The surface this binder covers is mostly loops: a glycine-rich stretch, a segment bearing proline and histidines, and the chain's tail, along with a strand carrying leucine and tryptophan. It belongs to a cupin domain-containing protein from an Actinomycetes bacterium. Every structure here, and every gain, loss or tie, is computed rather than measured.

Target: MKYVSKQELTTDGATGEGGIAGLSLTWLQGPHTNDELDVGIANVQPGASTPAHVHHKGQVIVTVEGRGYVLTGSGERIETSAGDVVICPAGETHTHGSVGDERWAHLTITTGTHGVGE

Starting 92-residue minibinder: SYAAVVPDPKERRAALAILERFKKDIEEIYRRFKNGEISKKEARRLMREAKKRATEALKPYVKTDKGMDELFFYFFFVNPVVFYQYQKIMNN

In silico complex, binder last:
Amino acid sequence: MKYVSKQELTTDGATGEGGIAGLSLTWLQGPHTNDELDVGIANVQPGASTPAHVHHKGQVIVTVEGRGYVLTGSGERIETSAGDVVICPAGETHTHGSVGDERWAHLTITTGTHGVGE
Amino acid sequence: SYAAVVPDPKERRAALAILERFKKDIEEIYRRFKNGEISKKEARRLMREAKKRATEALKPYVKTDKGMDELFFYFFFVNPVVFYQYQKIMNN
């Protein structure tokens, strides 16, 4: 059993050169090469977003701090703030990024590498 | 997807070969760091050099900075263990 406090989740712990274009990820569990749960905290700088991608086995996004959006390939867009949960079904194309001028911090839950699309 | 950044299949295969070399570079640098053969400072230096080599080799196939960022996003997205190894060295 692993415990991670809200303070640890909101601390800017993923600093340095390990991010990609304002996107960074700290692994709380995993990454795995099997179907076990991978758990990370993503930090998305203002103006940063992912390109379109797919999680083959779905993804759960829980906003911890700031505001983000999720935009599906079909054009559905939602915004999420602290405490909100976004459940992305398997095979859904989406992008996600920060909203406004704040860092968006969110928990991401997937399975191992088979839960990662191309 | 990689196809979204490099639509031509022949060029995409060449770009993927470059990314495979970068993956092997990351894995080897991480192994040396994990085994205590090199310091984090030296591992970070080697990692910057490996990414620079990959970036330069990819330029014939990826014409924009945005496309290059997206290609590396997809690379780390489909190789999360390699991403973890990269981050262990490159994050503070």

Each variant is compared with the template, the best design so far. Changed residues always belong to the binder, and the partners they contact belong to the target.

## The two ends

What follows from Ser1 to Asn, Met90 to His and Asn91 to Ser?

Result: Predicted affinity falls sharply, and no reliable pose emerges. In the template, Ser1 touches the target's Glu118, while Met90 and Asn91, ending helix 4, hydrogen-bond to its glycine-rich loop. Shorter serine may not reach that backbone.

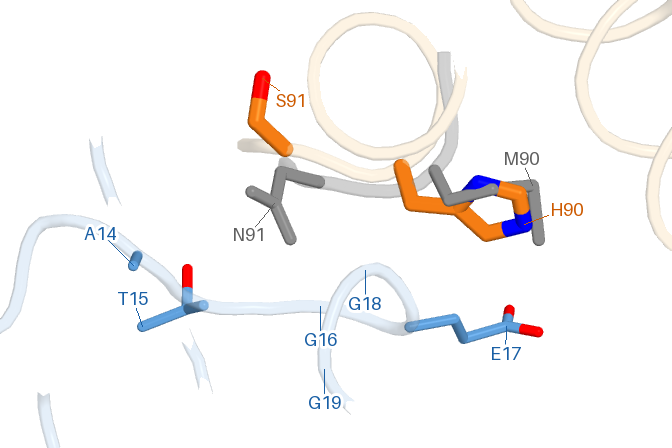
Asn91 to Ser and Met90 to His, overlaid on the earlier pose near target Glu17 and Gly18, with old side chains gray, new ones orange and target residues blue. Only one of the repeated predictions is pictured each time, with dashes for its possible hydrogen bonds; the text goes by what most predictions agree on, which may be fewer bonds.

## Helices 2 and 3

How do Arg48 to Asp, Asp69 to Ser and Tyr74 to His fare?

Result: This is a far poorer predicted binder, with no dependable pose. Arg48 on helix 2 pairs with the target's Glu17, which aspartate would probably repel. On helix 3, the template's contacts from Asp69 to Ala21 and from Tyr74 to Pro51 and Ala52 are also at stake.

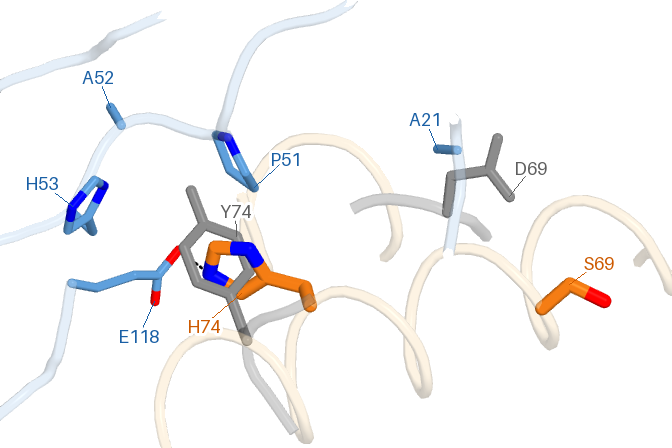
Tyr74 to His and Asp69 to Ser near target Ala21, Pro51 and Ala52.

## Positions 48, 77 and 86

What about Arg48 to Lys, Phe77 to Tyr and Tyr86 to Leu?

Result: The changes are expected to reduce affinity. Lys48 keeps the salt bridge, and Leu86 on helix 4 still meets Gly18. Tyr77 on helix 3 loses phenylalanine's contacts with the target's Val54 and Gly117, perhaps because its hydroxyl fits awkwardly.

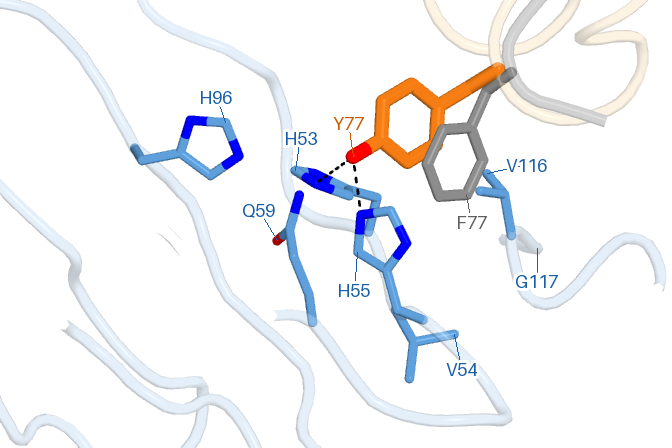
Phe77 to Tyr beside target His53, His55 and Val116.

## Helix 4 and the tail

What comes of Tyr84 to Ile, Asn91 to His and Asn92 to Thr?

Result: The variant is much less likely to bind, by the model, and its placement is uncertain. Isoleucine lacks the flat ring that Tyr84 lays against the target's Trp27 and Pro31. Both replaced asparagines hydrogen-bond to the glycine-rich loop in the template.

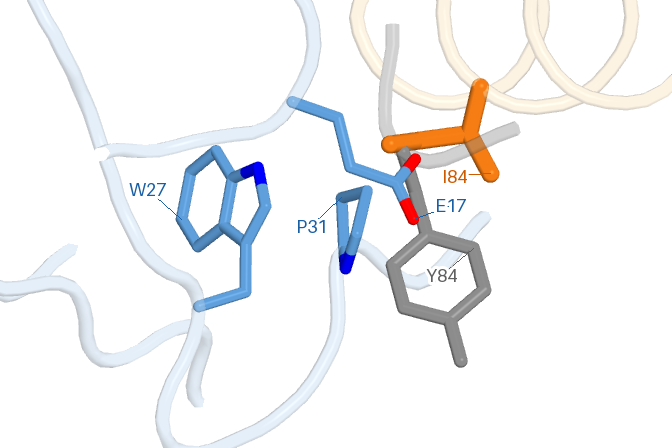
Tyr84 to Ile near target Trp27 and Pro31.

## The periphery

What do Ser1 to Gly, Ile26 to Leu and Arg44 to Lys do?

Result: Predicted affinity drops steeply. Gly1 loses the target's Glu118, and the binder's Tyr74 stops packing against Ala52. Position 26 on helix 1 stays out of contact, while Lys44 on helix 2 only grazes Glu17. These small differences hardly explain the drop.

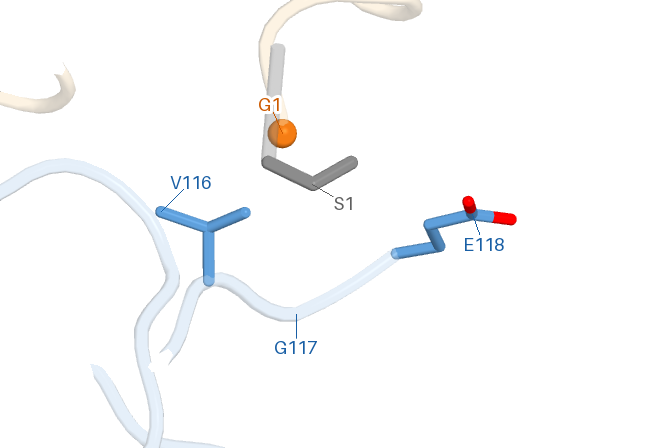
Ser1 to Gly near target Glu118.

## Positions 73, 80 and 92

What happens with Phe73 to Ser, Pro80 to Gln and Asn92 to Leu?

Result: A large loss of affinity is expected. Phe73 on helix 3 covers the target's Leu23, Thr50, Pro51 and His53, whereas little serine touches only Ile20, probably leaving a gap as the binder shifts. Gln80 on helix 4 loses Pro31 and Thr113, and Leu92 loses the hydrogen bonds to Thr15.

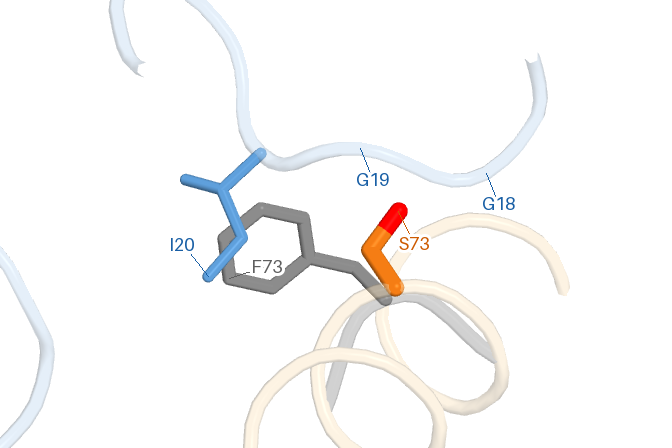
Phe73 to Ser near target Ile20, with the old binder overlaid on the new pose.

## Positions 48, 84 and 87

How does the design respond to Arg48 to Asn, Tyr84 to Met and Gln87 to Met?

Result: It is a much poorer predicted binder, without a settled pose. Gln87 on helix 4 hydrogen-bonds to the target's Trp27 and Leu25 backbone, a job methionine is ill suited to. Position 48 also loses its charge, and position 84 its ring.

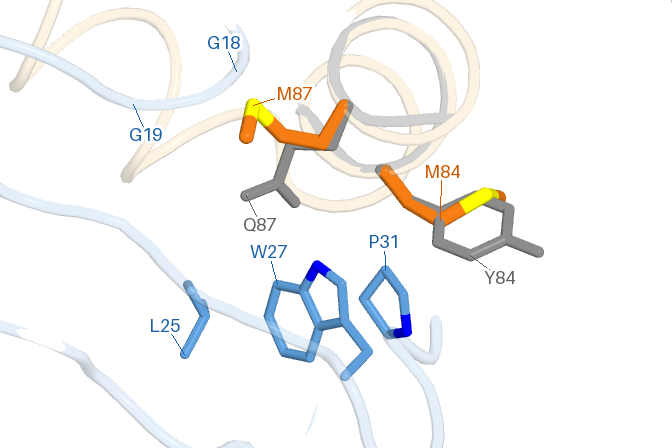
Gln87 to Met and Tyr84 to Met, overlaid on the earlier pose near target Leu25, Trp27 and Pro31.

## Along helix 4

What of Tyr84 to Lys, Tyr86 to Ile and Gln87 to Tyr?

Result: Predicted affinity falls a long way, and the model cannot place the binder reliably. Rings covering the target's Trp27, Pro31 and Gly18 are removed, while tyrosine may be too bulky for Gln87's spot beside the strand.

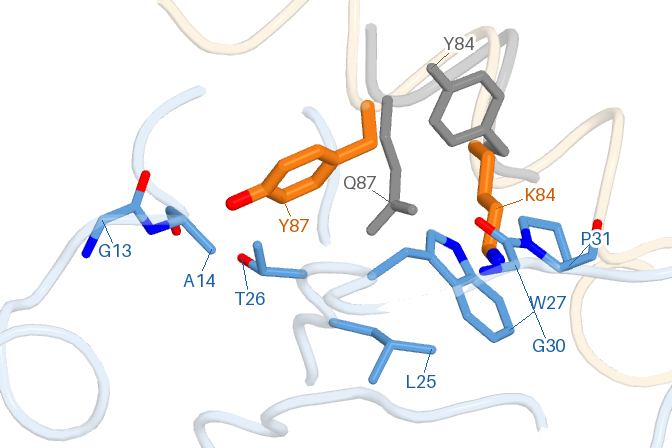
Tyr84 to Lys and Gln87 to Tyr, overlaid on the earlier pose near target Leu25, Trp27 and Pro31.

## Two tyrosines and a methionine

Where do Tyr74 to Ala, Tyr86 to His and Met90 to Val lead?

Result: Binding is far less likely, by the model, and no clear pose forms. Alanine cannot make Tyr74's hydrogen bond to the target's Ala52 backbone. The other changes disturb packing against Gly18 and Glu17, and branched valine tends to suit helices poorly.

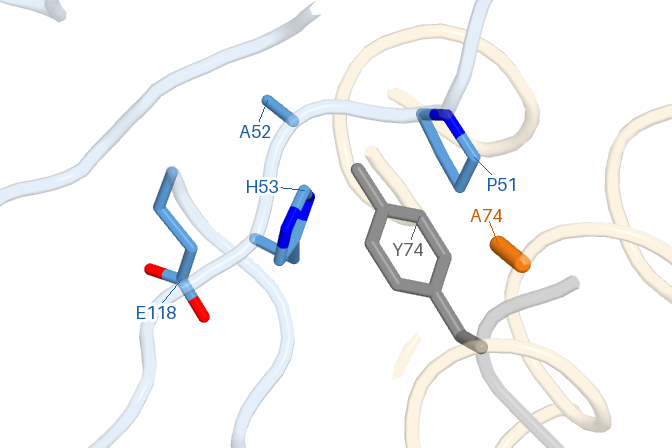
Tyr74 to Ala near target Pro51 and Ala52.

## Facing the glycine-rich loop

What is the effect of Tyr86 to Ser, Gln87 to Leu and Met90 to Tyr?

Result: These are expected to reduce affinity greatly, leaving the pose unresolved. Leucine cannot make Gln87's hydrogen bonds, serine offers little cover for the target's Gly18, and tyrosine may crowd Glu17.

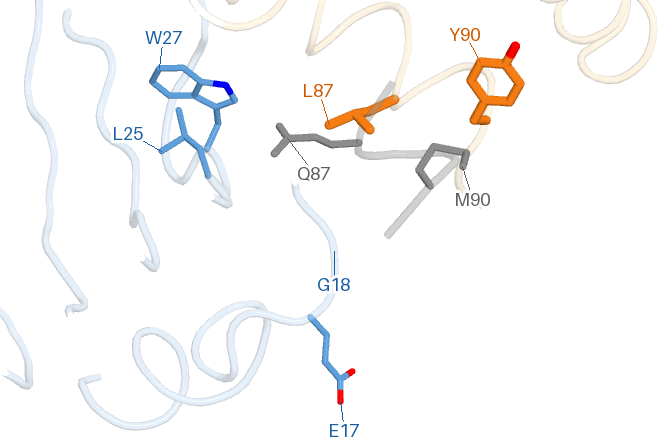
Gln87 to Leu and Met90 to Tyr near target Glu17, Leu25 and Trp27.

## Moving the rings

How do Glu70 to Trp, Phe77 to Asn and Phe83 to Leu work out?

Result: The variant is a poorer predicted binder. Trp70 on helix 3 meets the target's Pro51, just as glutamate does. Asn77 retains only Val116, and Leu83 on helix 4 merely brushes Ile20 and Leu25. The smaller side chains probably underfill both sites.

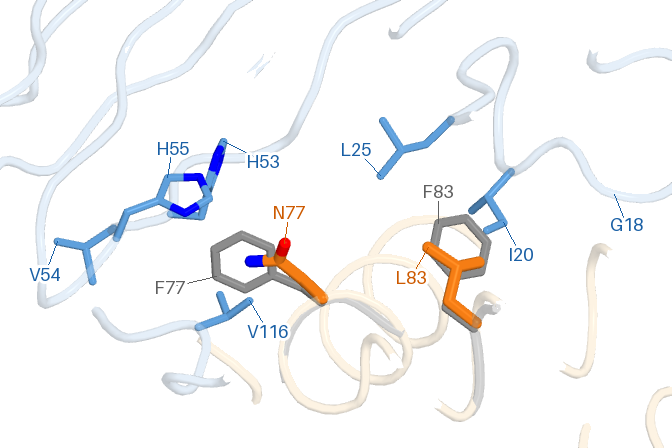
Phe77 to Asn and Phe83 to Leu near target Ile20, Leu25 and Val116.

## Positions 48, 74 and 77

What follows from Arg48 to Tyr, Tyr74 to Lys and Phe77 to Tyr?

Result: Predicted affinity plunges, with no trustworthy pose. Tyr48 cannot form a salt bridge with the target's Glu17, and Lys74 has no ring to lay on Pro51. Tyr77 again appears in a losing combination, though its share is unknown.

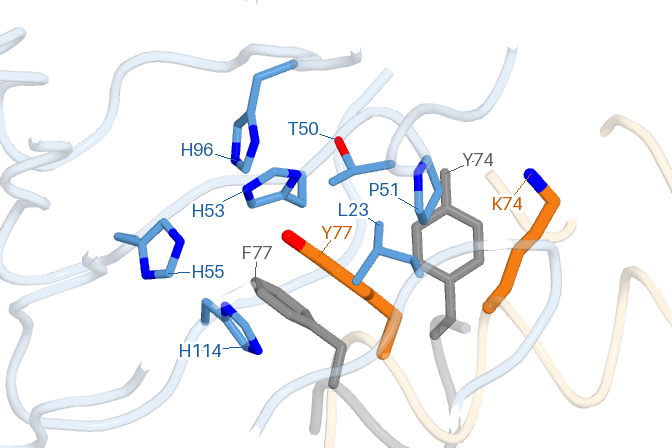
Phe77 to Tyr and Tyr74 to Lys near target Pro51, His53 and His55.

## A lysine and two glutamates

What about Arg44 to Lys, Tyr74 to Glu and Gln87 to Glu?

Result: Predicted affinity rises, and this variant becomes the template. The binder shifts, and Lys44 forms a salt bridge with the target's Glu17. Glu87 hydrogen-bonds to the backbone of Gly19 and Leu25, a natural role for a carboxylate. Glu74 trades Pro51 and Ala52 for Val116. No single change can claim the gain, and Lys44 has already appeared in a losing variant.

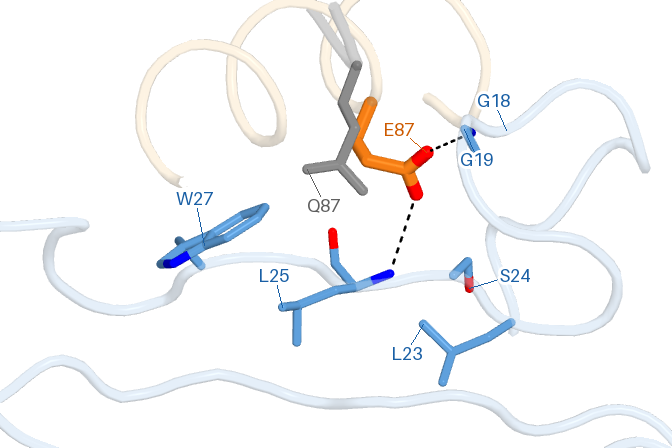
Gln87 to Glu beside target Gly19, Leu25 and Trp27.

## Positions 69, 72 and 86

How do Asp69 to Trp, Phe72 to Leu and Tyr86 to Leu fare?

Result: This is a far poorer predicted binder. Trp69 spreads across the target's Ile20, Ala21, Leu23 and Pro51, where aspartate only skims Ala21, and nearby Leu72 remains marginal. However, Leu86 loses Gly19, and the binder's Phe73 and Glu74 leave Val116. The added bulk may unsettle its neighbors.

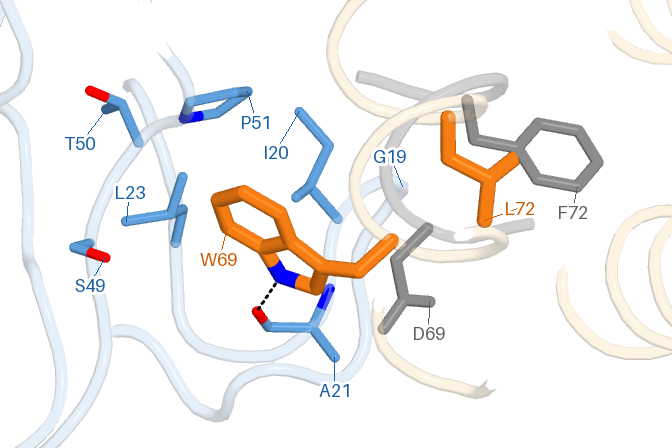
Asp69 to Trp and Phe72 to Leu near target Ile20, Ala21 and Pro51.

## Three phenylalanines

What comes of Phe73 to Met, Phe77 to Asp and Phe83 to Met?

Result: The model finds binding much less likely and gives no firm pose. In the template, these rings cover the target's Ile20, Leu25, Trp27, Pro51, His53 and His55. Flexible methionines probably pack less snugly, and burying aspartate's charge is usually costly.

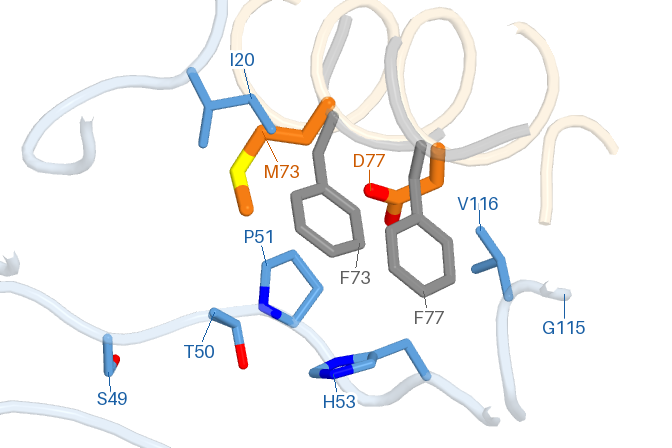
Phe73 to Met and Phe77 to Asp, overlaid on the earlier pose near target Ile20, Pro51 and His53.

## Positions 74, 77 and 92

What happens with Glu74 to Tyr, Phe77 to His and Asn92 to Gln?

Result: The changes are expected to enhance affinity, and all three join the template. Tyr74 regains the target's Pro51 and its hydrogen bond to Ala52. His77 keeps a ring against His53 and His55 while adding hydrogen bonds to the Val54 and Gly117 backbone, which phenylalanine's ring cannot make. Asn92 hardly touches Gly13, whereas longer Gln92 hydrogen-bonds to Leu25 and Thr26. Each plausibly contributes.

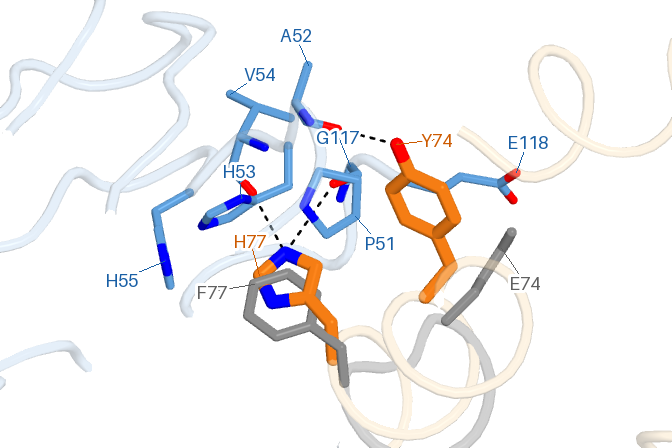
Phe77 to His and Glu74 to Tyr beside target Ala52, His53, Val54 and Gly117.

## Positions 48, 83 and 84

What do Arg48 to Lys, Phe83 to Tyr and Tyr84 to Asp do?

Result: Predicted affinity falls. Lys48 preserves the salt bridge, but Tyr83 loses the target's Trp27. Asp84 still touches Trp27 and Pro31, though a charge probably suits these nonpolar faces less than a ring. The binder's Gln92 also loses its bond to Leu25.

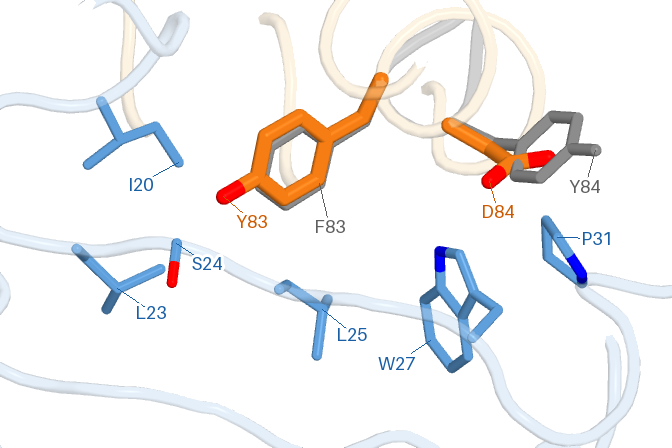
Phe83 to Tyr and Tyr84 to Asp near target Leu25, Trp27 and Pro31.

## Larger side chains

What of Ser1 to Arg, Val81 to Trp and Asn91 to Arg?

Result: A steep reduction in affinity is expected. In this template, Asn91 hydrogen-bonds along the target's Thr15, Gly16 and Glu17. Arginine, probably too long for that loop, loses those bonds, and neighboring Gln92 loses its own. Arg1 leaves Glu118, while Trp81 on helix 4 simply keeps Pro31.

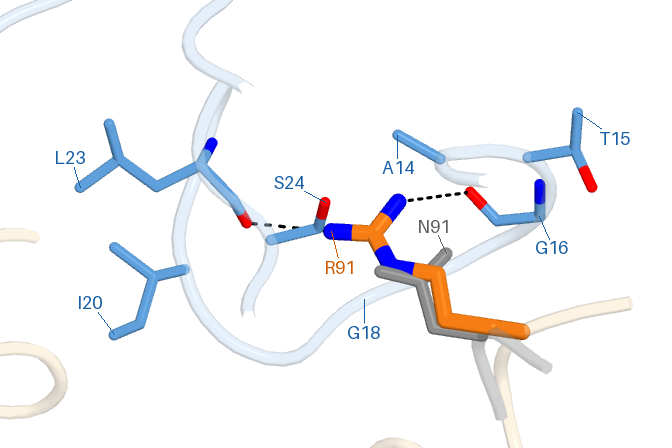
Asn91 to Arg near target Ala14, Thr15 and Gly16.

## Along helix 3

How do Glu70 to Ala, Phe73 to Met and His77 to Arg work out?

Result: The variant is a much poorer predicted binder. Ala70 keeps the target's Pro51, but the binder shifts and Met73 loses Thr50. Arg77 hydrogen-bonds to His55 instead of the Val54 and Gly117 backbone, suggesting that compact histidine fits this site better.

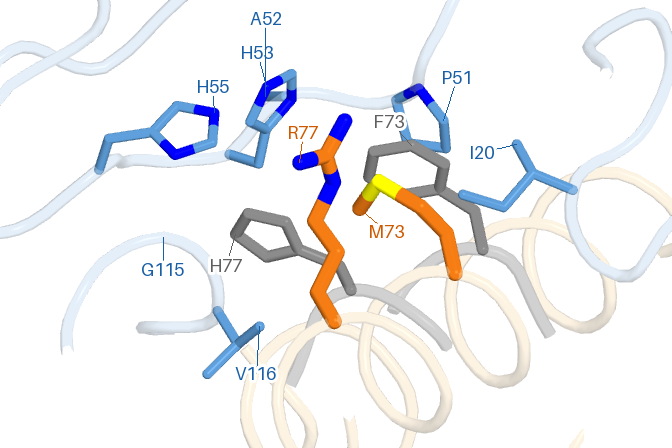
His77 to Arg and Phe73 to Met near target Pro51, His53 and His55.

## What the target asks for

The best design overall is the template that introduces His77. It is a better predicted binder than the start, with a confidently modelled interface, and carries Arg44 to Lys, Phe77 to His, Gln87 to Glu and Asn92 to Gln.

Final sequence: SYAAVVPDPKERRAALAILERFKKDIEEIYRRFKNGEISKKEAKRLMREAKKRATEALKPYVKTDKGMDELFFYFFHVNPVVFYQYEKIMNQ

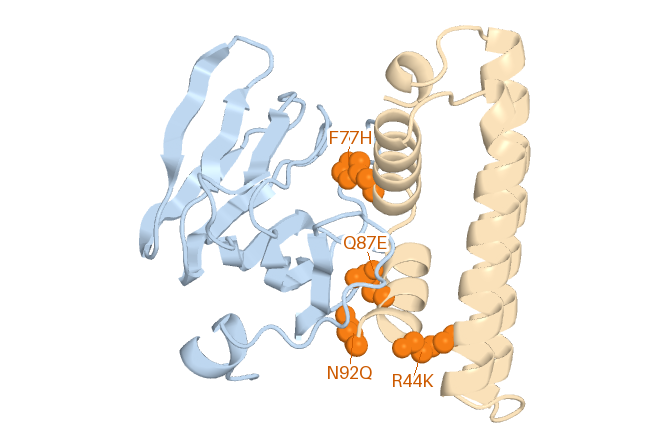
The final complex, with the target pale blue, the binder pale orange and side chains that differ from the start as orange spheres.

Because the changes come in groups, advice on any one position is an inference. The predictions favor binder rings over the target's nonpolar patches: Phe73 on Ile20 and Pro51, Phe83 on Leu25 and Trp27, Tyr84 on Trp27 and Pro31, and Tyr86 on Gly18 and Gly19. Tyr74 suits Pro51 and Ala52, although glutamate there also appears in an improved variant.

Where the target exposes backbone, they favor polar side chains of the right reach: His77, Glu87, Asn91 and Gln92. Near the target's Glu17, they favor positive charge from Lys44 and Arg48.

They disfavor combinations that remove the rings at binder positions 73, 83 or 84, put nonpolar residues at 87, replace Asn91 or drop the positive charge at 48. Extra bulk at 69, 70 or 81 brings no predicted gain in the combinations tried.